# Shaping an antibody against a Brevundimonas DUF2867 protein

The target is a DUF2867 domain-containing protein from Brevundimonas: MAAAVELPIALPHPVLPGADWGDRYGVEGVAGPINARQAFENMVANAPRWIGQLMGLRNAVVRLVGLTSAEIGDFPVLSERADEMVIGFDDRHLDFRLMLRVDPQASGLNRVSIATLIERHNLLGRAYLAAITPFHKRIVARMLGGLAR

The starting antibody Fv, numbered sequentially along each chain: VH: EVQLQESGPSLVKPSQTLSLTCSVTGDSITSAYWSWIRKFPGNKLEYMGYINSKGSPYYHPSLKSRISITRDTSKNQYYLQLNSVTTEDTATYYCARSGLDYWGQGTSVTVSS VL: DIVLTQSPATLSVTPGDSVSLSCRASQSVGIFLHWYQQKSHESPRLLIKYASFLESGIPSRFSGSGSGTDFTLSINSVETEDFGMYFCQQSLYFPKTFGGGTKLEIK

Here is the predicted structure of the unmutated complex.
């Protein structure tokens, strides 16, 4: 299993031009052929049980701050093509985009990356992001790593 | 604490439009996604669709031609309209927050002549 | 649509028994499988998220296991308030879908 690594991301970003926060993770060595939707589905289908515990714990922490977490299955796919899928939502406290990309590499394998882009609208949005960030980074890195067996 | 309450008619005639209201307290409807679910006689649950925090609706494909989910942010309410009902639409209708962690009490709707 | 098949349809037990309820998905839903209880004339109540995460306020006699296509809800030492309907629900694919339910009833 290859480790996912944090990658650079530049703001402003066209996927969410108002974003004031972003991160990006990638994993290399992913076997193909694979499109963005397949990569997303493989990533989610292979989530280990402890990721569910992290998601539940994240939800509990967010509720203590007086907020709630959105669920991934509730977000529309905002755009989809062979090499890119964007999902997201907008709300009162923050706007959120997740952009999954599949990029071919010289090795004949693929890099799969996830960019997370957020526009925080108020102090509660900033508090929410601060509360979920350690969970988010661990969850994304682990699920990406599962793609490169 | 988030609370949801359904309201609307308990009896609707075939071919008419079923209209239901969900009143939300303890949360703003612009801060989450909001769903409609129904339970048929025989305990079958069906997720009908949701409205997102920006007011865009998303519908179960089998209902898409006759369902409408809308909202009024000033009243903190969201609505279900189901057109051209038949006796097969007889069910208990629930509103719920999209994580399905908070549900209304449910309202029983019978479609009958 | 993802079909969730629950078995058995009815489970008759005496308080104090331990039981397991099954939910099988028509394709993998990963860990995005959730469990609800519904008693007569009540709304569904969320018990477990993400296959195994026990929701706040739910008694520890409830537990969940499984991933992918096969999931189990377990109740250690059933209490009288536990009788009712139990539903699984997947949230990975739109639309969300529910299982047909298992009725837990007194023997």
């Amino acid at each position: 299993m290859a480790a996912a690594v944090e990658l650079p991301i530049a703001l402003p970003h066209p996927v969410l031009p108002g974003a004031d926060w972003g991160d990006r993770y990638g994993v290399e060595g992913v076997a193909g052929p694979i499109n963005a939707r397949q990569a997303f589905e493989n990533m989610v289908a292979n989530a280990p049980r402890w990721i569910g515990q992290l998601m539940g714990l994240r939800n509990a922490v967010v509720r203590l701050v007086g907020l709630t977490s959105a669920e991934i299955g509730d977000f529309p796919v905002l755009s989809e093509r062979a090499d890119e899928m964007v999902i997201g939502f907008d709300d009162r406290h923050l706007d959120f985009r997740l952009m999954l990309r599949v990029d071919p590499q010289a090795s004949g394998l693929n890099r799969v990356s996830i960019a997370t882009l957020i526009e925080r609208h108020n102090l509660l949005g900033r508090a929410y992001l601060a509360a979920i960030t350690p969970f988010h980074k661990r969850i994304v890195a682990r699920m990406l790593g599962g793609l490169a067996r | 604490e988030v609370q949801l309450q359904e309201s609307g008619p308990s009896l609707v005639k075939p071919s008419q439009t079923l209209s239901l209201t969900c009143s939300v307290t303890g949360d703003s409807i612009t801060s989450a996604y909001w769903s409609w679910i129904r339970k048929f006689p025989g305990n079958k649950l069906e997720y009908m669709g949701y409205i997102n925090s920006k007011g865009s609706p998303y519908y179960h494909p089998s209902l898409k031609s006759r369902i409408s989910i809308t909202r009024d942010t000033s009243k903190n309410q969201y609505y279900l309209q189901l057109n051209s009902v038949t006796t097969e639409d007889t069910a208990t209708y629930y509103c719920a927050r999209s994580g399905l962690d908070y549900w209304g009490q449910g309202t029983s709707v019978t479609v009958s002549s | 649509d993802i079909v969730l098949t629950q078995s058995p349809a009815t489970l008759s037990v005496t308080p104090g028994d331990s039981v397991s309820l099954s939910c099988r998905a028509s394709q993998s839903v990963g860990i995005f499988l959730h469990w609800y209880q519904q008693k007569s004339h009540e709304s569904p109540r969320l018990l477990i998220k993400y296959a195994s995460f026990l929701e706040s306020g739910i008694p520890s006699r409830f537990s969940g296991s499984g991933s992918g296509t096969d999931f189990t809800l377990s109740i250690n030492s059933v209490e009288t308030e536990d009788f009712g309907m139990y539903f699984c629900q997947q949230s990975l694919y739109f639309p969300k879908t529910f299982g047909g339910g298992t009725k837990l009833e007194i023997k």

All structures and binding effects described here are computed predictions, not laboratory measurements.

## The CDR-H2 edge and the light-chain loops

Problem: What happens when heavy Tyr58, in CDR-H2, changes to Leu?

Solution: The swap is predicted to be advantageous and is kept. Tyrosine rests against target Pro76, whereas leucine only grazes target Asp74. Elsewhere, light Ser91 gains packing against target Glu71, while light Ser52 and Phe53 lose some packing. These contacts do not readily explain the gain.

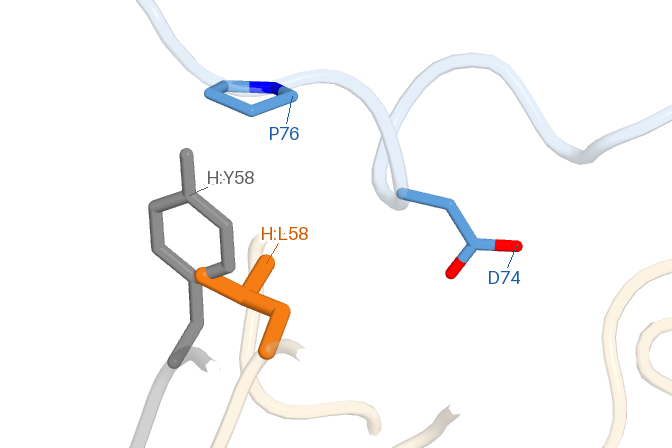
Heavy Tyr58 to Leu, with the old side chain gray, the new one orange, and target Asp74 and Pro76 blue. Each close-up shows one of several predicted models, with close polar atoms joined by dashes; the text follows the consensus of the predictions, so the two can differ.

Problem: How does the design respond to heavy Ser53 to His, light Ser52 to Tyr and light Ser91 to Asn?

Solution: This round is predicted to be severely damaging and is discarded. The three serines hydrogen-bond to target Asp91, Gln53 and Glu71, respectively. Larger side chains may crowd these sites, but the variant cannot be placed reliably on the target, and no single swap can be blamed.

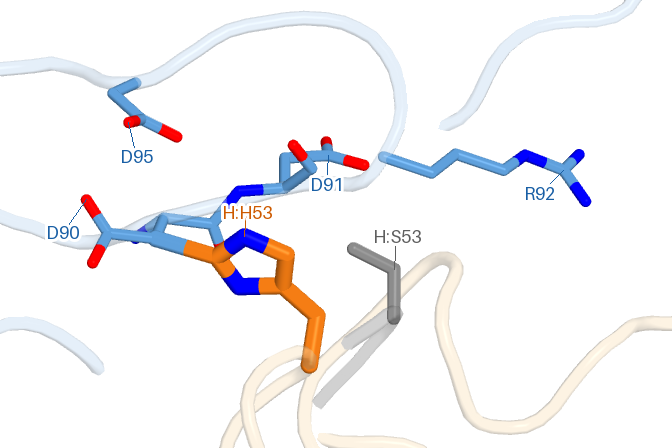
Heavy Ser53 to His, beside target Asp90, Asp91 and Arg92.

Problem: What about heavy Ser31 to Asp with light Tyr50 to Leu?

Solution: The pair is predicted to be highly damaging and is dropped. Heavy Ser31 only brushes the target, but light Tyr50, in CDR-L2, lies against a target helix at Gly52, Met55 and Gly56 and hydrogen-bonds to Asn59. Leucine cannot make that bond, which may matter, although the new contacts are too uncertain to read.

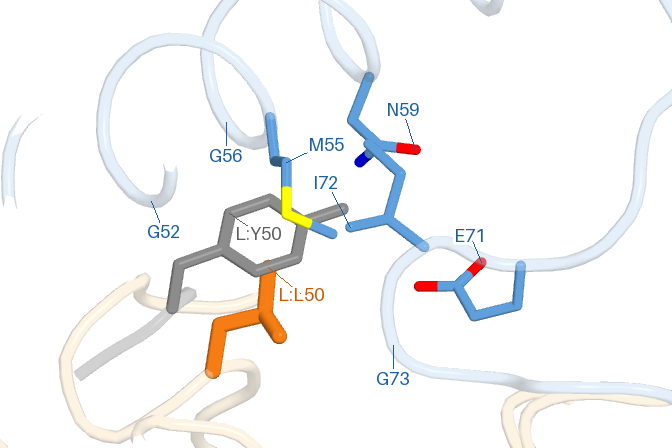
Light Tyr50 to Leu, with target Gly52, Met55, Gly56 and Asn59.

Problem: What follows from heavy Lys54 to Arg and light Phe94 to Asp?

Solution: The predicted effect is severely damaging, so neither stays. Heavy Lys54 leans on target Asp90 and Asp91, while light Phe94 skims target Gly73 and Asp74. A new carboxylate might be repelled by target Asp74, but no dependable binding arrangement emerges to check this.

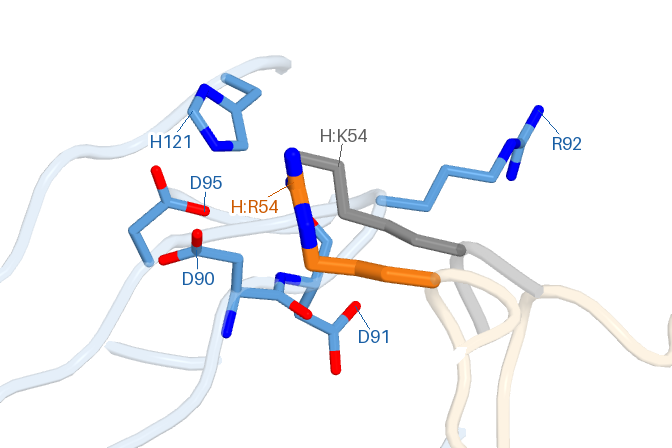
Heavy Lys54 to Arg, overlaid on the earlier design's pose near target Asp90, Asp91 and Arg92.

## The CDR3 loops and CDR-L1

Problem: What do heavy Leu58 to Pro, heavy Arg97 to Asn and light Tyr93 to Phe do together?

Solution: They are predicted to be tolerated, with essentially no change, and the best design so far stands. Asparagine removes a positive charge near target Arg63 but gives up most contact with target Thr68. Proline makes no lasting contact, and phenylalanine settles against target Glu41, which tyrosine only grazes. Gains and losses may cancel.

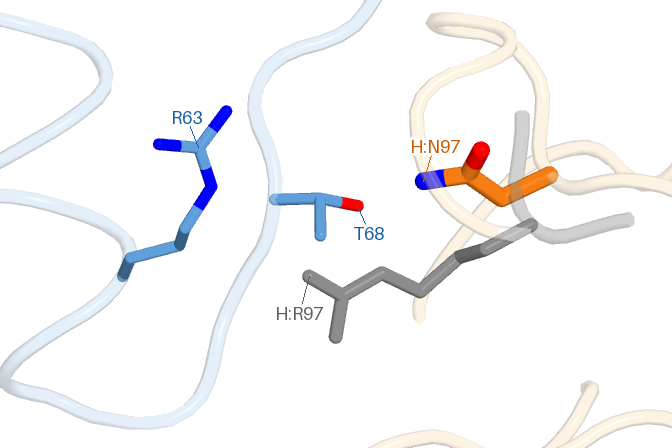
Heavy Arg97 to Asn, near target Arg63 and Thr68.

Problem: How do light Ile31 to Leu and light Ser91 to Gly fare?

Solution: The pair is predicted to be advantageous and carries forward. In CDR-L1, isoleucine packs against target Ile51 alone, while leucine also reaches Ala47, Arg49 and Met55. Branching farther from the backbone may suit this largely nonpolar patch. In CDR-L3, glycine gives up serine's hydrogen bond to target Glu71, but light His34 now supplies one.

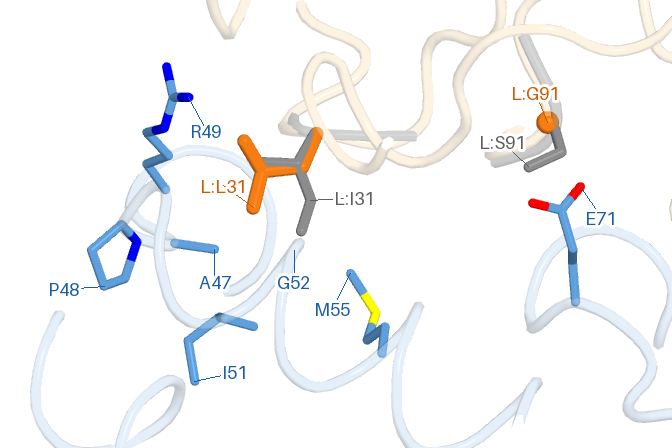
Light Ile31 to Leu and Ser91 to Gly, with target Ala47, Arg49, Ile51, Met55 and Glu71.

## CDR-H1, CDR-H2 and the target's acidic surface

Problem: What comes of heavy Tyr33 to Val, heavy Ser53 to Asn and light Tyr93 to Asn?

Solution: Predicted to be strongly damaging, the set is rejected. In the best design so far, heavy Tyr33 touches target Ala70, heavy Ser53 hydrogen-bonds to target Asp91, and light Tyr93 to target Glu41. Shortening two aromatic side chains could remove support from both chains, though the variant has no trustworthy placement to inspect.

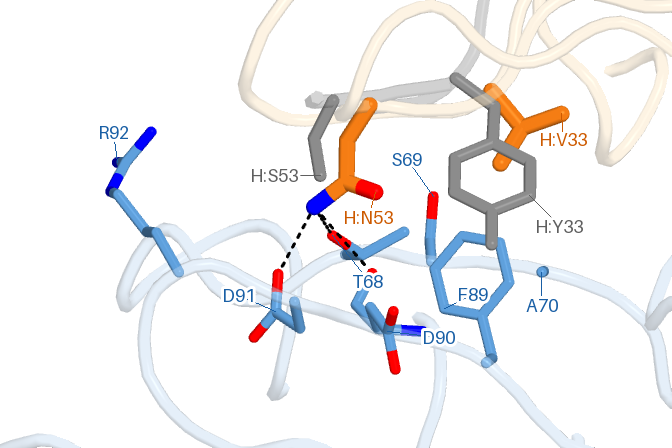
Heavy Ser53 to Asn and Tyr33 to Val, with target Ala70, Phe89 and Asp91.

Problem: What if heavy Thr30 and heavy Tyr50 both change to Leu?

Solution: This round is predicted to be advantageous, and both swaps stay. Heavy Leu50 loses tyrosine's hydrogen bond to the target Asp74 backbone, but still touches that residue and adds target Phe89, a natural hydrophobic partner. Heavy Leu30 stays against target Arg92, trading a hydrogen bond there for one from its own backbone to target His93. Nearby, heavy Ser31 and Tyr33 gain hydrogen bonds to target Thr68 and Asp91, respectively, suggesting that the whole region fits more snugly.

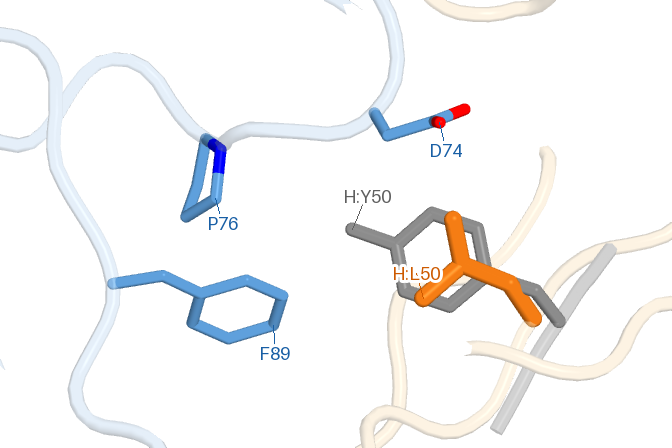
Heavy Tyr50 to Leu, with target Asp74, Pro76 and Phe89.

## CDR-H3 and the light-chain flank

Problem: What is the effect of heavy Ser98 to Asn, light Ser28 to His and light Leu92 to Asn?

Solution: The combination is predicted to be damaging and is left behind. Heavy Asn98 gains a hydrogen bond to the target Ser69 backbone, and light His28 makes fuller contact with target Ala45. However, light Leu92 covers target Phe40 and Val44, whereas asparagine retains only Val44, and light Phe32 loses target Ile72. The lost hydrophobic packing may outweigh the additions.

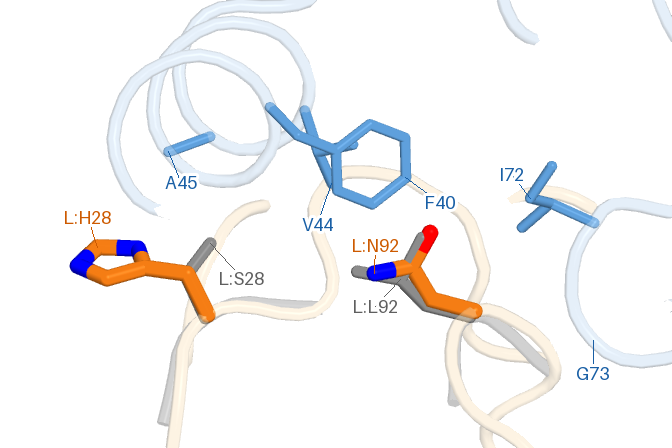
Light Leu92 to Asn and Ser28 to His, beside target Phe40, Val44 and Ala45.

Problem: Where do heavy Arg97 to Asn, heavy Gly99 to Asn and light Glu55 to Asp lead?

Solution: Together they are predicted to be advantageous, and all are adopted. Heavy Asn99 hydrogen-bonds to the target Ser69 backbone, where glycine has no consistent contact. Heavy Asn97 sacrifices a bond to target Thr68 but removes the like charge near target Arg63. Light residue 55 has no steady partner in either form, while heavy Ser98 gains a bond to target Asp74. Heavy Arg97 to Asn also belongs to the earlier neutral round, so its own contribution is unclear.

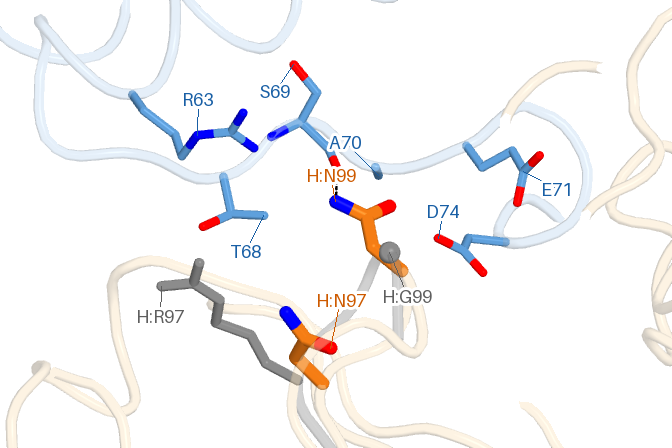
Heavy Arg97 to Asn and Gly99 to Asn, with target Arg63, Thr68, Ser69 and Asp74.

Problem: What does light Leu31 to Ala do alone?

Solution: It is predicted to be damaging, so leucine remains. Leucine spans target Ala47, Arg49 and Ile51, while alanine just reaches target Gly52. Light Tyr93 also loses its hydrogen bonds to target Arg37 and Glu41. This isolated swap suggests that the patch needs more than a methyl group to cover it.

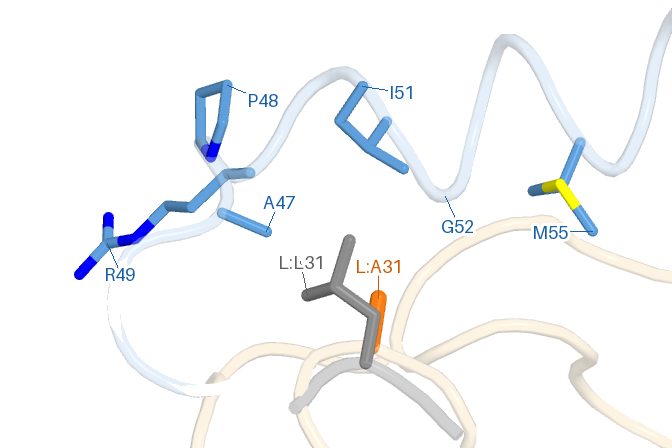
Light Leu31 to Ala, with target Ala47, Arg49, Ile51 and Gly52.

## The patches around target Phe89 and Ile51

Problem: How do heavy Tyr33 to Ile, Lys54 to Pro and Asn99 to Asp play out?

Solution: They are predicted to be severely damaging and are not kept. Heavy Tyr33 by now touches target Ala70, Asp74, Phe75, Phe89 and Asp91, hydrogen-bonding to the last; isoleucine retains only Phe89. Heavy Asp99 loses the bond to target Ser69 and puts a negative charge near target Glu71. Proline meets target Asp90 instead of Asp91 and Arg92. Lost packing and repulsion are both plausible causes.

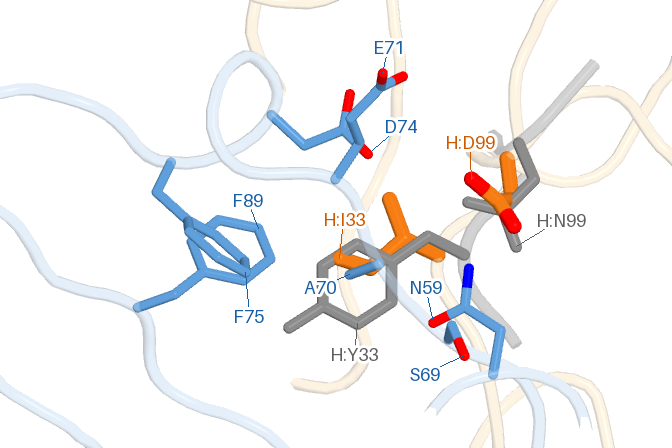
Heavy Tyr33 to Ile and Asn99 to Asp, with target Ser69, Glu71, Asp74 and Phe89.

Problem: What results from heavy Asn52 to Trp with light Tyr50 to Met?

Solution: A highly damaging effect is predicted, and the best design so far holds. Both positions keep their packing, tryptophan against target Phe89 and methionine against target Gly52 and Met55. Each loses a hydrogen bond, however, to the target Asp90 backbone and target Asn59, respectively. Heavy Leu50 also loses target Phe89, perhaps displaced by the bulky indole.

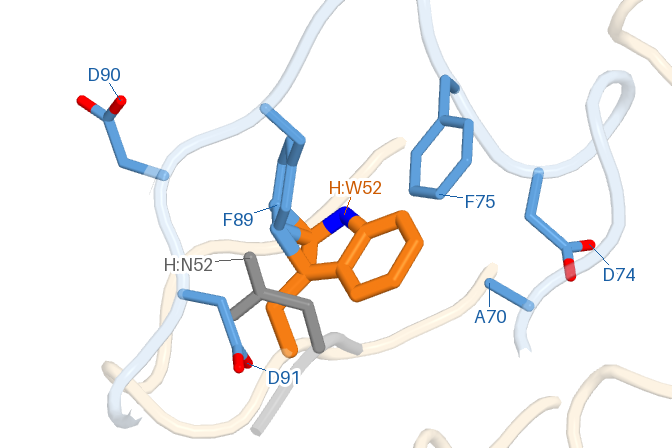
Heavy Asn52 to Trp, near target Phe89, Asp90 and Asp91.

Problem: What happens with heavy Lys54 to His, light Gly30 to Trp and light Leu31 to Val?

Solution: This round is predicted to be strongly damaging and is set aside. Where glycine makes little contact, tryptophan reaches target Val44, Ala47, Ile51, Ile139 and Met143. Yet valine touches target Arg49 and Gly52 without leucine's hold on Ala47 and Ile51, and histidine loses target Arg92. Hydrogen bonds to target Thr68 and Glu41 also vanish, so the added bulk may disturb the wider fit.

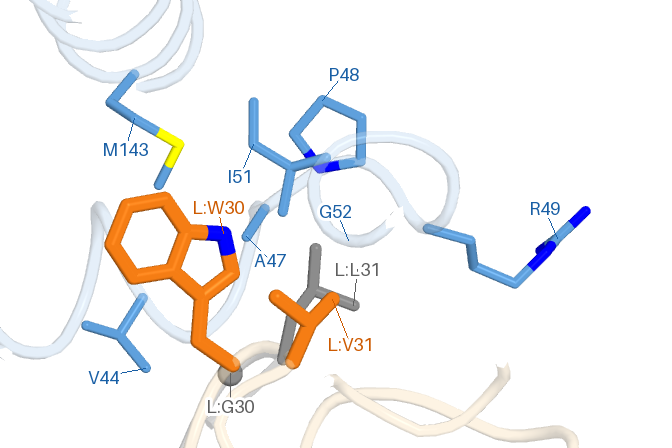
Light Leu31 to Val and Gly30 to Trp, with target Val44, Ala47, Ile51 and Met143.

## The whole interface

The best design overall comes from the tenth round and is predicted to be far better than the start, with a confidently modelled interface. It carries heavy Leu30, Leu50, Leu58, Asn97 and Asn99, plus light Leu31, Asp55 and Gly91.

Its sequence: VH: EVQLQESGPSLVKPSQTLSLTCSVTGDSILSAYWSWIRKFPGNKLEYMGLINSKGSPLYHPSLKSRISITRDTSKNQYYLQLNSVTTEDTATYYCANSNLDYWGQGTSVTVSS VL: DIVLTQSPATLSVTPGDSVSLSCRASQSVGLFLHWYQQKSHESPRLLIKYASFLDSGIPSRFSGSGSGTDFTLSINSVETEDFGMYFCQQGLYFPKTFGGGTKLEIK

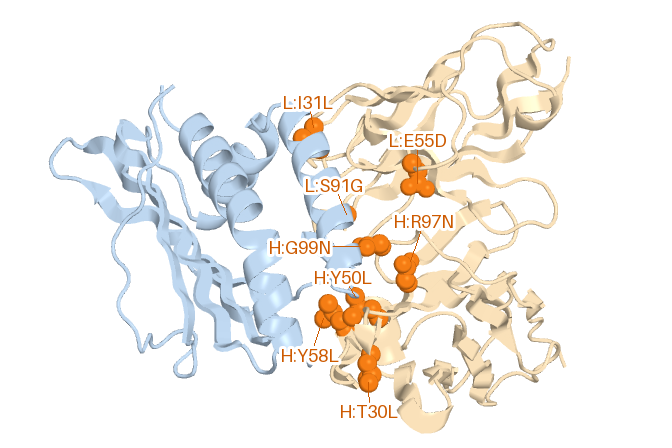
The final complex, with the target pale blue, the binder pale orange and the changed side chains as orange spheres.

On the light chain, the predictions favor leucine at 31 against target Ala47 and Ile51, leucine at 92 against target Phe40 and Val44, and phenylalanine at 32 beside target Met55 and Ile72. Tyrosines at light 50 and 93 combine packing with hydrogen bonds. With glycine at light 91, light His34 bonds to target Glu71, while light Lys96 pairs with target Glu71 and Asp74.

On the heavy chain, they favor Tyr33, Leu50 and Asn52 around target Phe89, Leu30 and Lys54 against target Arg92, and leucine over tyrosine at 58. Neutral polar side chains at heavy 53 and 99 suit the backbone of the target's loops.

Mostly on the evidence of combined swaps, the predictions argue against placing acids near target Glu71 or Asp74, replacing heavy Tyr33 or light Tyr50, shortening light Leu31, and putting tryptophan at heavy 52 or light 30.